The target was an endonuclease/exonuclease/phosphatase domain-containing protein from the spider Araneus ventricosus, possibly just one domain of it. The site consisted mostly of largely hydrophobic beta strands near the two ends of its chain, with adjoining loops and helices.

Target sequence: MVYLIQWNARGLRNKVLAKKSILKADIIAIQETFLTSSVNFALPSKILYRTDRHSSLSGGLLIGINEKFPSHIVQLQLPPSEVEVQAVRIVIESKSILIINICSPHGNFEPSFLANLYQSISPPFIIVGDFNVHY

Starting binder, 71 residues: LKANLIIINDGKHVTVYEYKVKEKEADKLVELALSELIEAKVGKKAKGITVEGIKYDAETDINTFELIFTN

This is the structural model for those sequences.
């Protein structure tokens, strides 16, 4: 059993309650970290991959992988978009798997975005995230 | 309302899981955006990767997916 967490943190720092759930997970995909490159953030026994914004006011993505699993960042070749995307390749049980973390701000999700993403990646993959669809 | 999605493609099958969407018409835009990638409405599980459980914690807004990897 592999545990994967999806969490829109709306500011990752000082979220003590969530740390216990994050520490137990094998894979974490966090949206809206509000981290900038000057801010350190670490978790025991996890390798963290960050995609930060210039300002702490919005956005930011984080993928965390239990260090027992080999992993590395993958750079996706996508057209410019307001949708934040981040990819990490991981090896679990002899499978190479692409983990994709997405956040669509303000619910402005362009239909072509997923088509472009799908054309740039190969199975097996897991796409998880927060699309911010509001009604 | 938030649309929380996990999309699993194992090279043979595509499975889409949607969570905590109160109004189905409100989610049609997300489903249309996915339609070019996925014909998963029949509920077939991706071979080699399956979601065995989904837990939502309302206090933290965390979704936890319990995954099994098979041949």
């Amino acid at each position: 059993m592999v545990y994967l967490i999806q969490w829109n943190a709306r500011g990752l720092r000082n979220k003590v309650l969530a740390k216990k759930s994050i520490l137990k997970a094998d894979i974490i995909a966090i949206q809206e970290t509000f981290l900038t490159s000057s801010v350190n953030f670490a978790l025991p026994s996890k390798i963290l991959y960050r995609t930060d914004r210039h300002s702490s006011l919005s956005g930011g993505l984080l993928i965390g992988i239990n260090e027992k699993f080999p992993s590395h960042i993958v750079q996706l070749q996508l057209p410019p978009s307001e949708v934040e995307v981040q990819a990490v390749r991981i090896v679990i049980e002899s499978k190479s798997i692409l983990i994709i973390n997405i956040c669509s701000p303000h619910g402005n999700f362009e239909p072509s975005f997923l088509a472009n993403l799908y054309q740039s990646i190969s199975p097996p993959f897991i796409i998880v995230g927060d699309f911010n669809v509001h009604y | 309302l938030k649309a929380n999605l996990i999309i699993i493609n194992d090279g043979k099958h595509v499975t889409v899981y949607e969570y905590k969407v109160k109004e189905k018409e409100a989610d049609k835009l997300v489903e249309l955006a996915l339609s070019e990638l996925i014909e998963a409405k029949v509920g077939k599980k991706a071979k080699g990767i399956t979601v065995e459980g989904i837990k939502y914690d309302a206090e933290t807004d965390i979704n936890t997916f319990e995954l099994i990897f098979t041949n």

In the starting model, the binder's first strand made backbone hydrogen bonds with target F125, I127 and F131, and its last strand with target V2, L4 and Q6. All structures and binding outcomes here were computed, and none was measured. Each step made changes to the incumbent, the best binder so far.

## Step 1: E66I/F69L

The interface predicted for E66I/F69L was worse than the incumbent's. Binder E66 had rested against target M1 and Y3, and binder F69 against target V2, I92, E93 and I97. Leucine may have filled the latter patch less well than a ring, but the variant could not be placed reliably enough to tell.

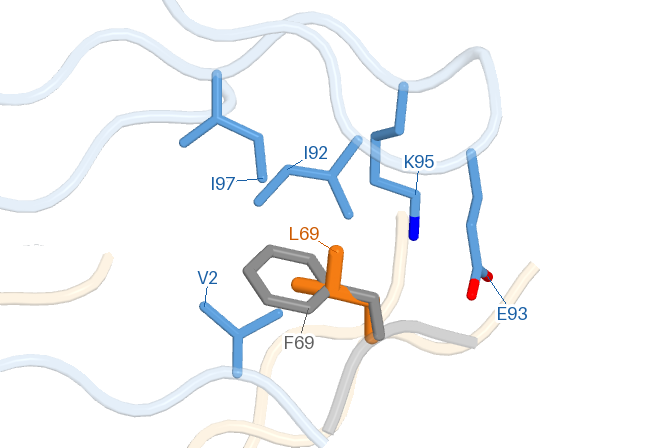
F69L near target V2, I92, E93, K95 and I97, with the old side chain gray, the new one orange and target residues blue. Throughout, dashed lines are the polar contacts of just the one model drawn; the text goes by what most predictions agree on, which may be fewer bonds.

## Step 2: D61I/L67I

For D61I/L67I, the model expected binding to fall sharply. Binder D61 had only grazed target Q6 and W7, whereas binder L67 had paired with the backbone of target V2 and contacted V2 and L4. Isoleucine branches closer to the backbone and may have fitted poorly, though no dependable pose emerged.

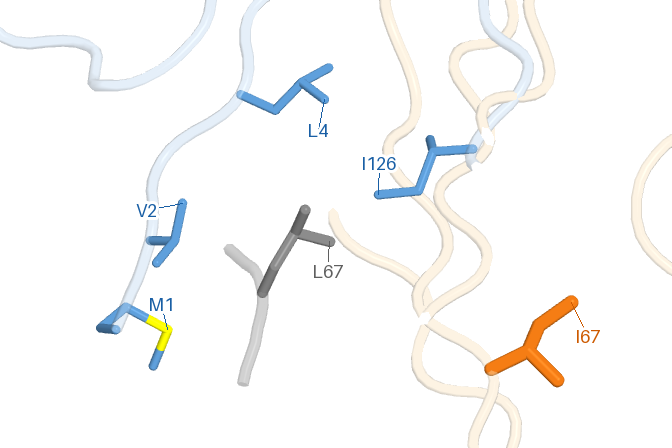
L67I, laid onto the earlier design's pose, near target M1, V2, L4 and I126.

## Step 3: N4G/E66R

The model suggested that N4G/E66R left affinity about where it was. Binder position 4 made little contact before or after, and arginine at 66 lay against target M1 and Y3 as glutamate had. The pose shifted, and binder K2 lost its salt bridge to target D130, at no evident net cost.

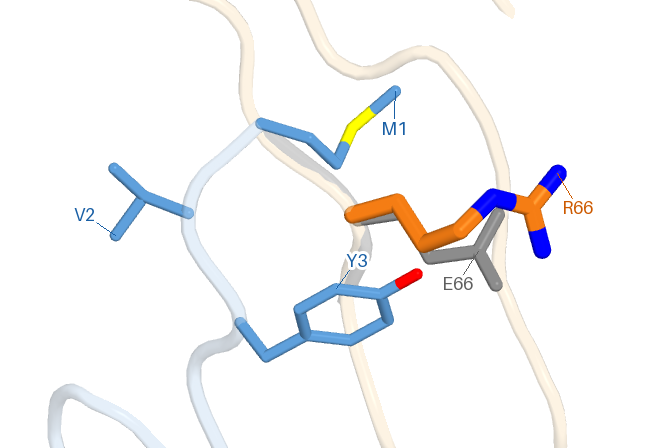
E66R beside target M1, V2 and Y3.

## Step 4: L5V/E59K

Predicted binding for L5V/E59K roughly equalled the incumbent's. The smaller valine still reached target F131, and binder position 59 had no lasting target contact with either charge.

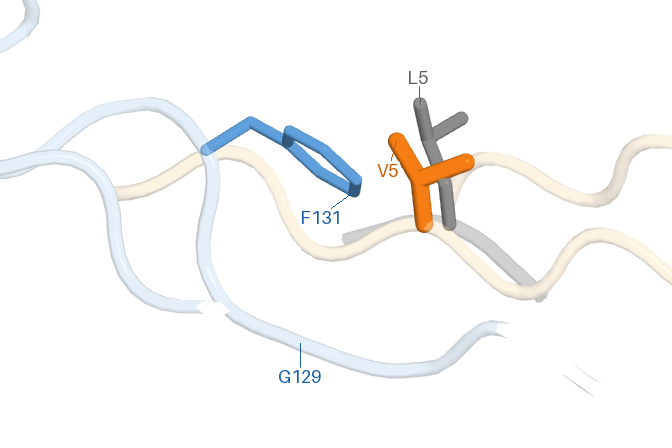
L5V near target G129 and F131.

## Step 5: I8A/D61N

For I8A/D61N, the model expected binding to rise, and this became the incumbent. Alanine gave up binder I8's contact with target I126. Binder N61 formed a hydrogen bond to the backbone of target N8, plausibly because an amide can donate one where a carboxylate cannot. Binder K2 also traded its salt bridge for a hydrogen bond to target N132. Neither change was tested alone.

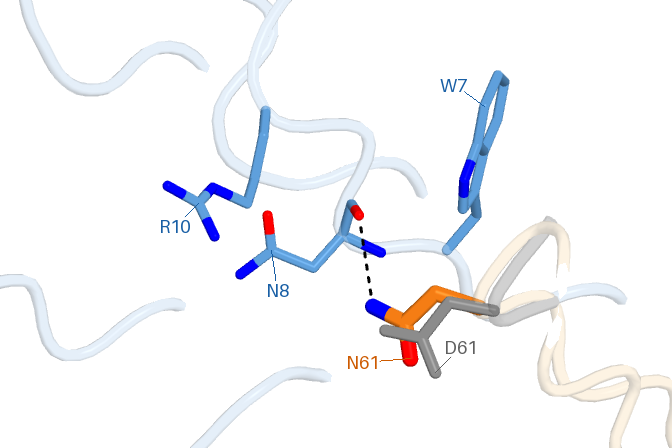
D61N near target W7, N8 and R10.

## Step 6: E25K/A33P/T70S

The model suggested that E25K/A33P/T70S left affinity much higher, so all three were carried forward. Binder positions 25 and 33 had no persistent target contact before or after, and position 70 lost a backbone hydrogen bond to target K95, so local contacts did not explain the gain.

The pose moved, however. Binder L1 now lay against target K95 and P124, and binder N4 against target P123. The first strand thus met the target differently, which may have been the real benefit.

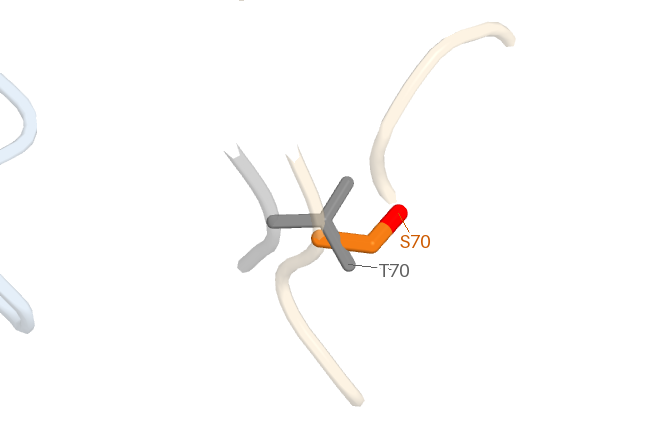
T70S, with no target residue close enough to draw.

## Step 7: N4Q/I38K/N63L

The interface predicted for N4Q/I38K/N63L was better than the incumbent's, and the variant took its place. Binder Q4 kept contact with target P123 and F125 but lost asparagine's hydrogen bond to the F125 backbone. Binder L63 preserved the backbone pairing with target Q6, replacing a side-chain hydrogen bond with packing. Position 38 stayed clear of the target, while binder K25 gained contact with target Y135. Added packing may have outweighed the lost bonds.

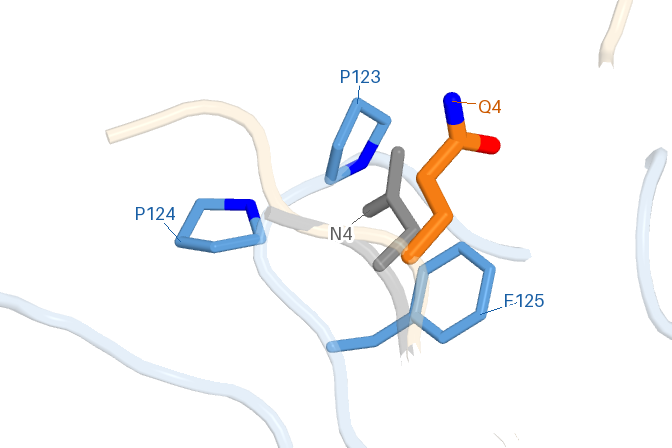
N4Q beside target P123, P124 and F125.

## Step 8: A3D/E52S/L63Q

For A3D/E52S/L63Q, the model expected binding to fall steeply. Binder D3 kept its backbone bond to target F125 but brought a charge against nonpolar P124. The short S52 nearly lost target M1, while binder Q63 retained leucine's contacts with target Q6. Binder L1 also left target I97 and P124, suggesting a disturbance at the start of the chain.

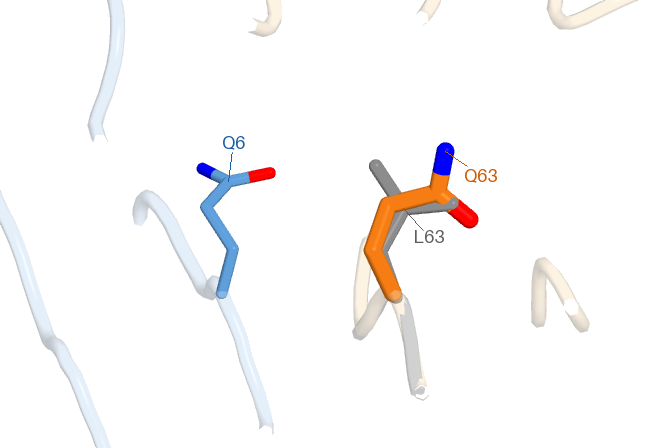
L63Q beside target Q6.

## Step 9: L5Q/K25A/N71G

The model suggested that L5Q/K25A/N71G left affinity far lower. Binder L5 had covered target I126 and made backbone bonds to F125 and I127, but polar glutamine kept only the I127 bond. Binder positions 25 and 26 both lost target Y135, and position 71 lost a marginal contact with target K95. The first two losses were the likelier causes.

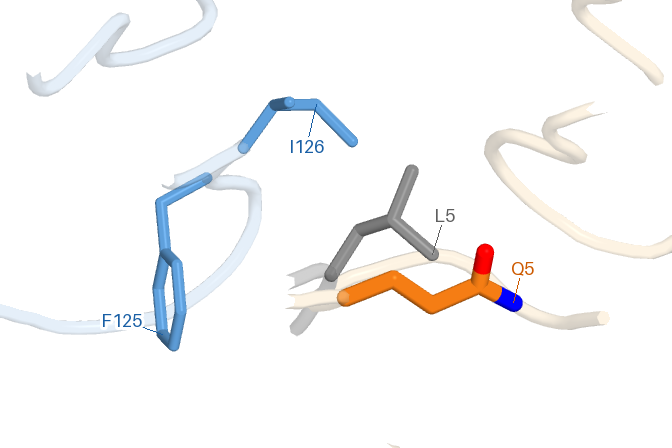
L5Q near target F125 and I126.

## Step 10: D10E/Y17W/L63F

Predicted binding for D10E/Y17W/L63F was weaker than the incumbent's. All three side chains grew, yet binder position 10 lost its packing against target N132, and position 17 against target V133. Binder F63 met target Q6 as leucine had, but neighbouring T64 lost target I5. The extra bulk apparently fitted less well.

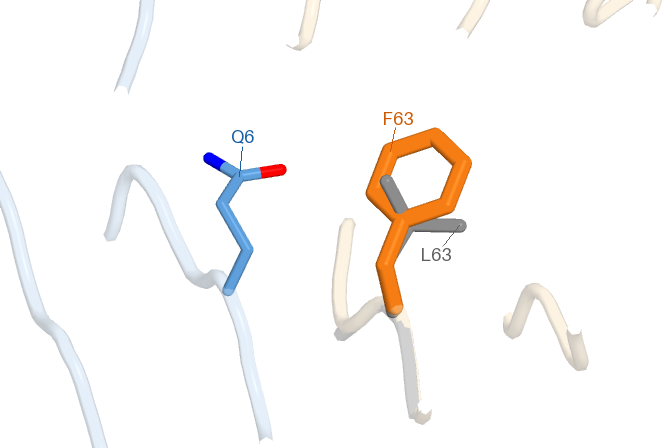
L63F beside target Q6.

## Step 11: K2E/I6V/L67M

For K2E/I6V/L67M, the model expected binding to hold. Binder position 2 only brushed target P123 and P124 with either charge, and binder V6 kept isoleucine's contacts with target Y118, I127 and F131. Flexible M67 retained target V2 and L4 and also reached I126, perhaps offsetting lost contacts with target Y135.

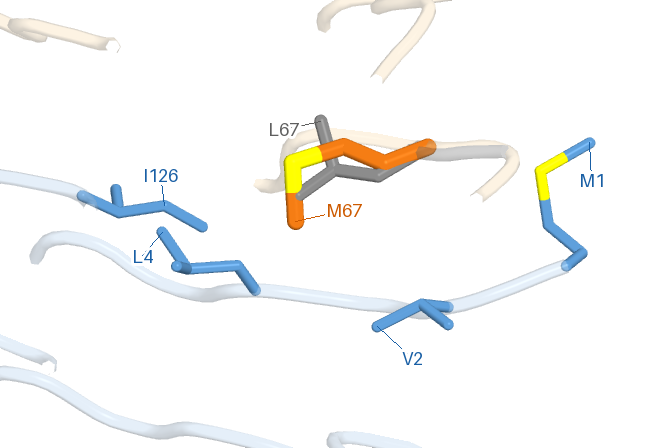
L67M among target M1, V2, L4 and I126.

## Step 12: Q4N/A8P/N61D

The model suggested that Q4N/A8P/N61D left affinity essentially unchanged. Binder N4 regained its hydrogen bond to the backbone of target F125, while binder D61 lost the one to target N8. Proline, usually awkward in a strand, contacted target F131 as alanine had. Undoing two earlier changes cautioned against crediting either with the earlier gains.

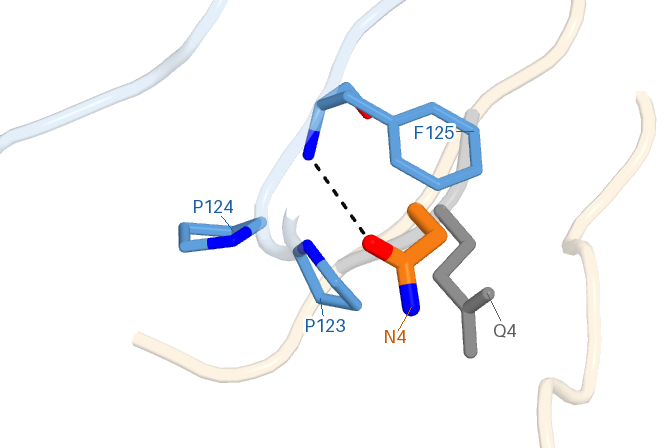
Q4N beside target P123, P124 and F125.

## Step 13: L5N/F65W/N71H

The interface predicted for L5N/F65W/N71H was much worse than the incumbent's. Like glutamine, asparagine at binder position 5 lost target I126 and the backbone bond to F125. Binder W65 spread beyond target L4 onto I5, Q6 and V128, while H71 lost a faint contact with target K95. The larger ring did not rescue the variant, and binder L1 came away from target K95 and I97.

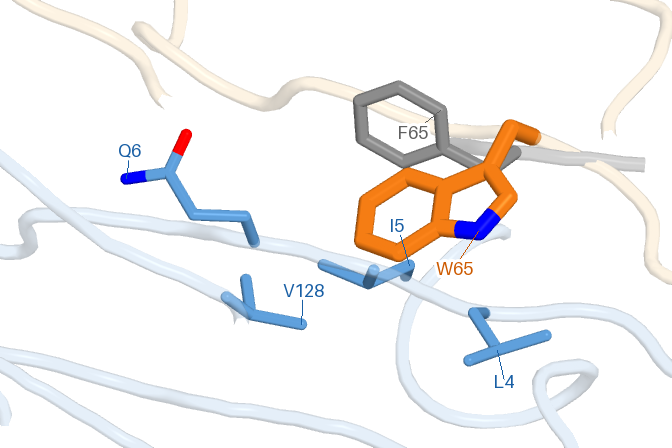
F65W among target L4, I5, Q6 and V128.

## Step 14: L5F/Y19H/D57Y

For L5F/Y19H/D57Y, the model expected binding to drop substantially. Binder F5 kept both backbone bonds but no longer packed against target I126, suggesting that shape mattered as well as hydrophobicity. Binder H19 still met target Y118, although binder I6 lost it. Position 57 merely traded a glancing contact with target K19 for one with Y3.

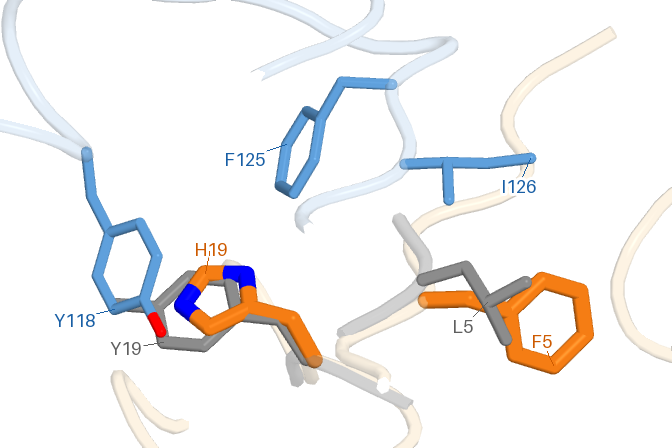
L5F and Y19H near target Y118, F125 and I126.

## Step 15: K2Y/F65A/F69Y

The model suggested that K2Y/F65A/F69Y left affinity lower. Binder Y2 gained packing against target P123. Binder A65 kept its backbone pairing with target L4 but lost the side-chain contact. Binder Y69 held target K95 and I97 but lost V2 and I92, perhaps because its hydroxyl suited that greasy patch poorly.

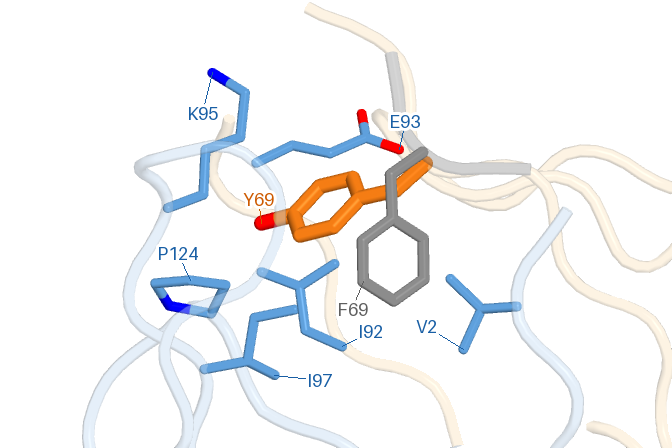
F69Y near target V2, I92, E93, K95, I97 and P124.

## Step 16: L1T/A8I/E66K

Predicted binding for L1T/A8I/E66K was about level with the incumbent's. Binder T1 kept target K95 and P124 but lost I97, while the larger I8 added target F109 to its contact with F131. Binder K66 lay against target M1 and Y3 like glutamate and arginine, probably through the carbon chain all three share.

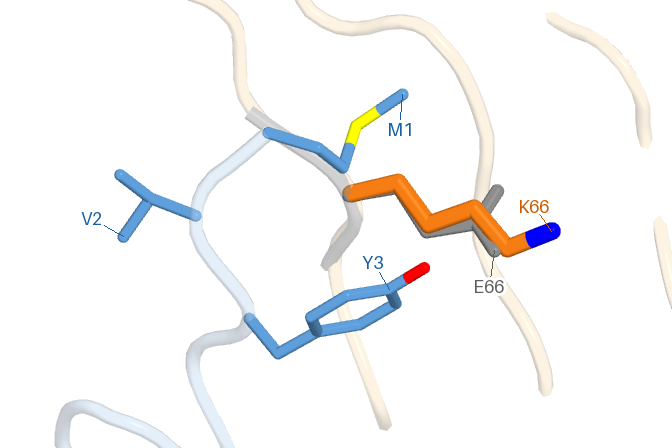
E66K beside target M1, V2 and Y3.

## Step 17: L5W/N61L/E66F

For L5W/N61L/E66F, the model expected binding to fall. Binder W5 preserved leucine's backbone bonds and contact with target I126, and binder F66 still met target M1 and Y3. Binder L61 lost the hydrogen bond to target N8, and binder K25 and A26 let go of target Y135. Similar losses had been tolerated in step 12, so the contacts explained this result only partly.

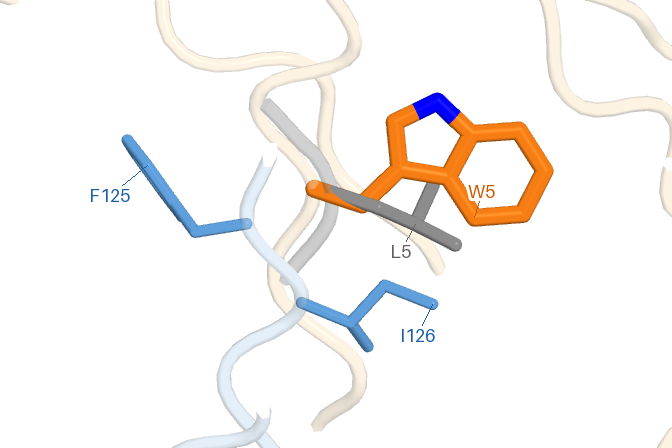
L5W near target F125 and I126.

## Step 18: A3G/D10Q/D57N

The model suggested that A3G/D10Q/D57N left affinity much as before. Binder G3 kept the bond to target F125, which needed no side chain. Binder Q10 loosened from target N132, and N57 lost a slight contact with target K19. New packing by binder T60 and I62 against target A18 may have compensated.

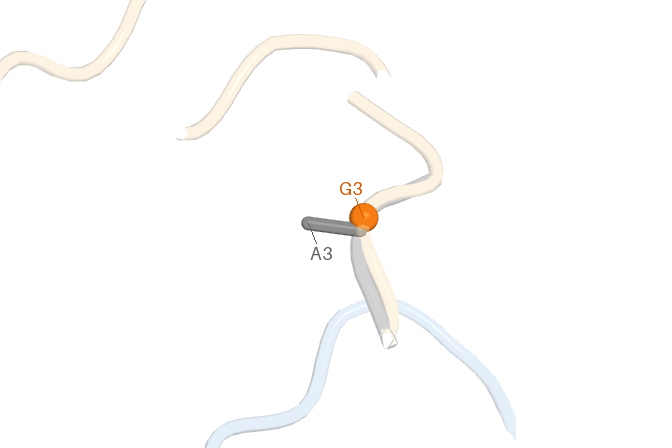
A3G, with no target residue close enough to draw.

## What the predictions favored

The best design was the incumbent from step 7, carrying N4Q/I8A/E25K/A33P/I38K/D61N/N63L/T70S. Its predicted binding was far better than the starting design's, and its interface was modelled with confidence.

Final binder: LKAQLIIANDGKHVTVYEYKVKEKKADKLVELPLSELKEAKVGKKAKGITVEGIKYDAETNILTFELIFSN

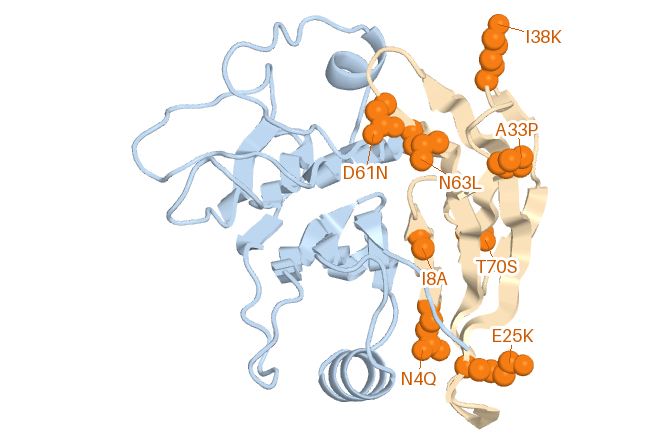
The final complex, with the target pale blue, the binder pale orange and side chains that differ from the start as orange spheres.

The predictions favored two paired strands. Binder positions 3, 5, 7 and 9 bonded to the target backbone from F125 to F131, and positions 63, 65 and 67 to target Q6, L4 and V2. Because changes always came in groups, the side-chain preferences were inferences.

Along the first strand, the model favored leucine at binder position 5 against target I126, an aliphatic residue at 6 against target Y118, I127 and F131, and alanine or glycine at 3. Along the last, it favored phenylalanine at 65 against target L4, leucine or methionine at 67 against target V2 and L4, and phenylalanine at 69 against target V2, I92 and I97. Binder position 66 accepted long side chains of either charge, 61 accepted asparagine or aspartate, and 8 accepted several nonpolar residues.

The changes to avoid, all seen only in variants with weaker predicted binding, were amides or aromatic rings at binder position 5, aspartate at 3, hydrophobic residues at 61 or 66, isoleucine at 67, and replacement of either phenylalanine at 65 or 69.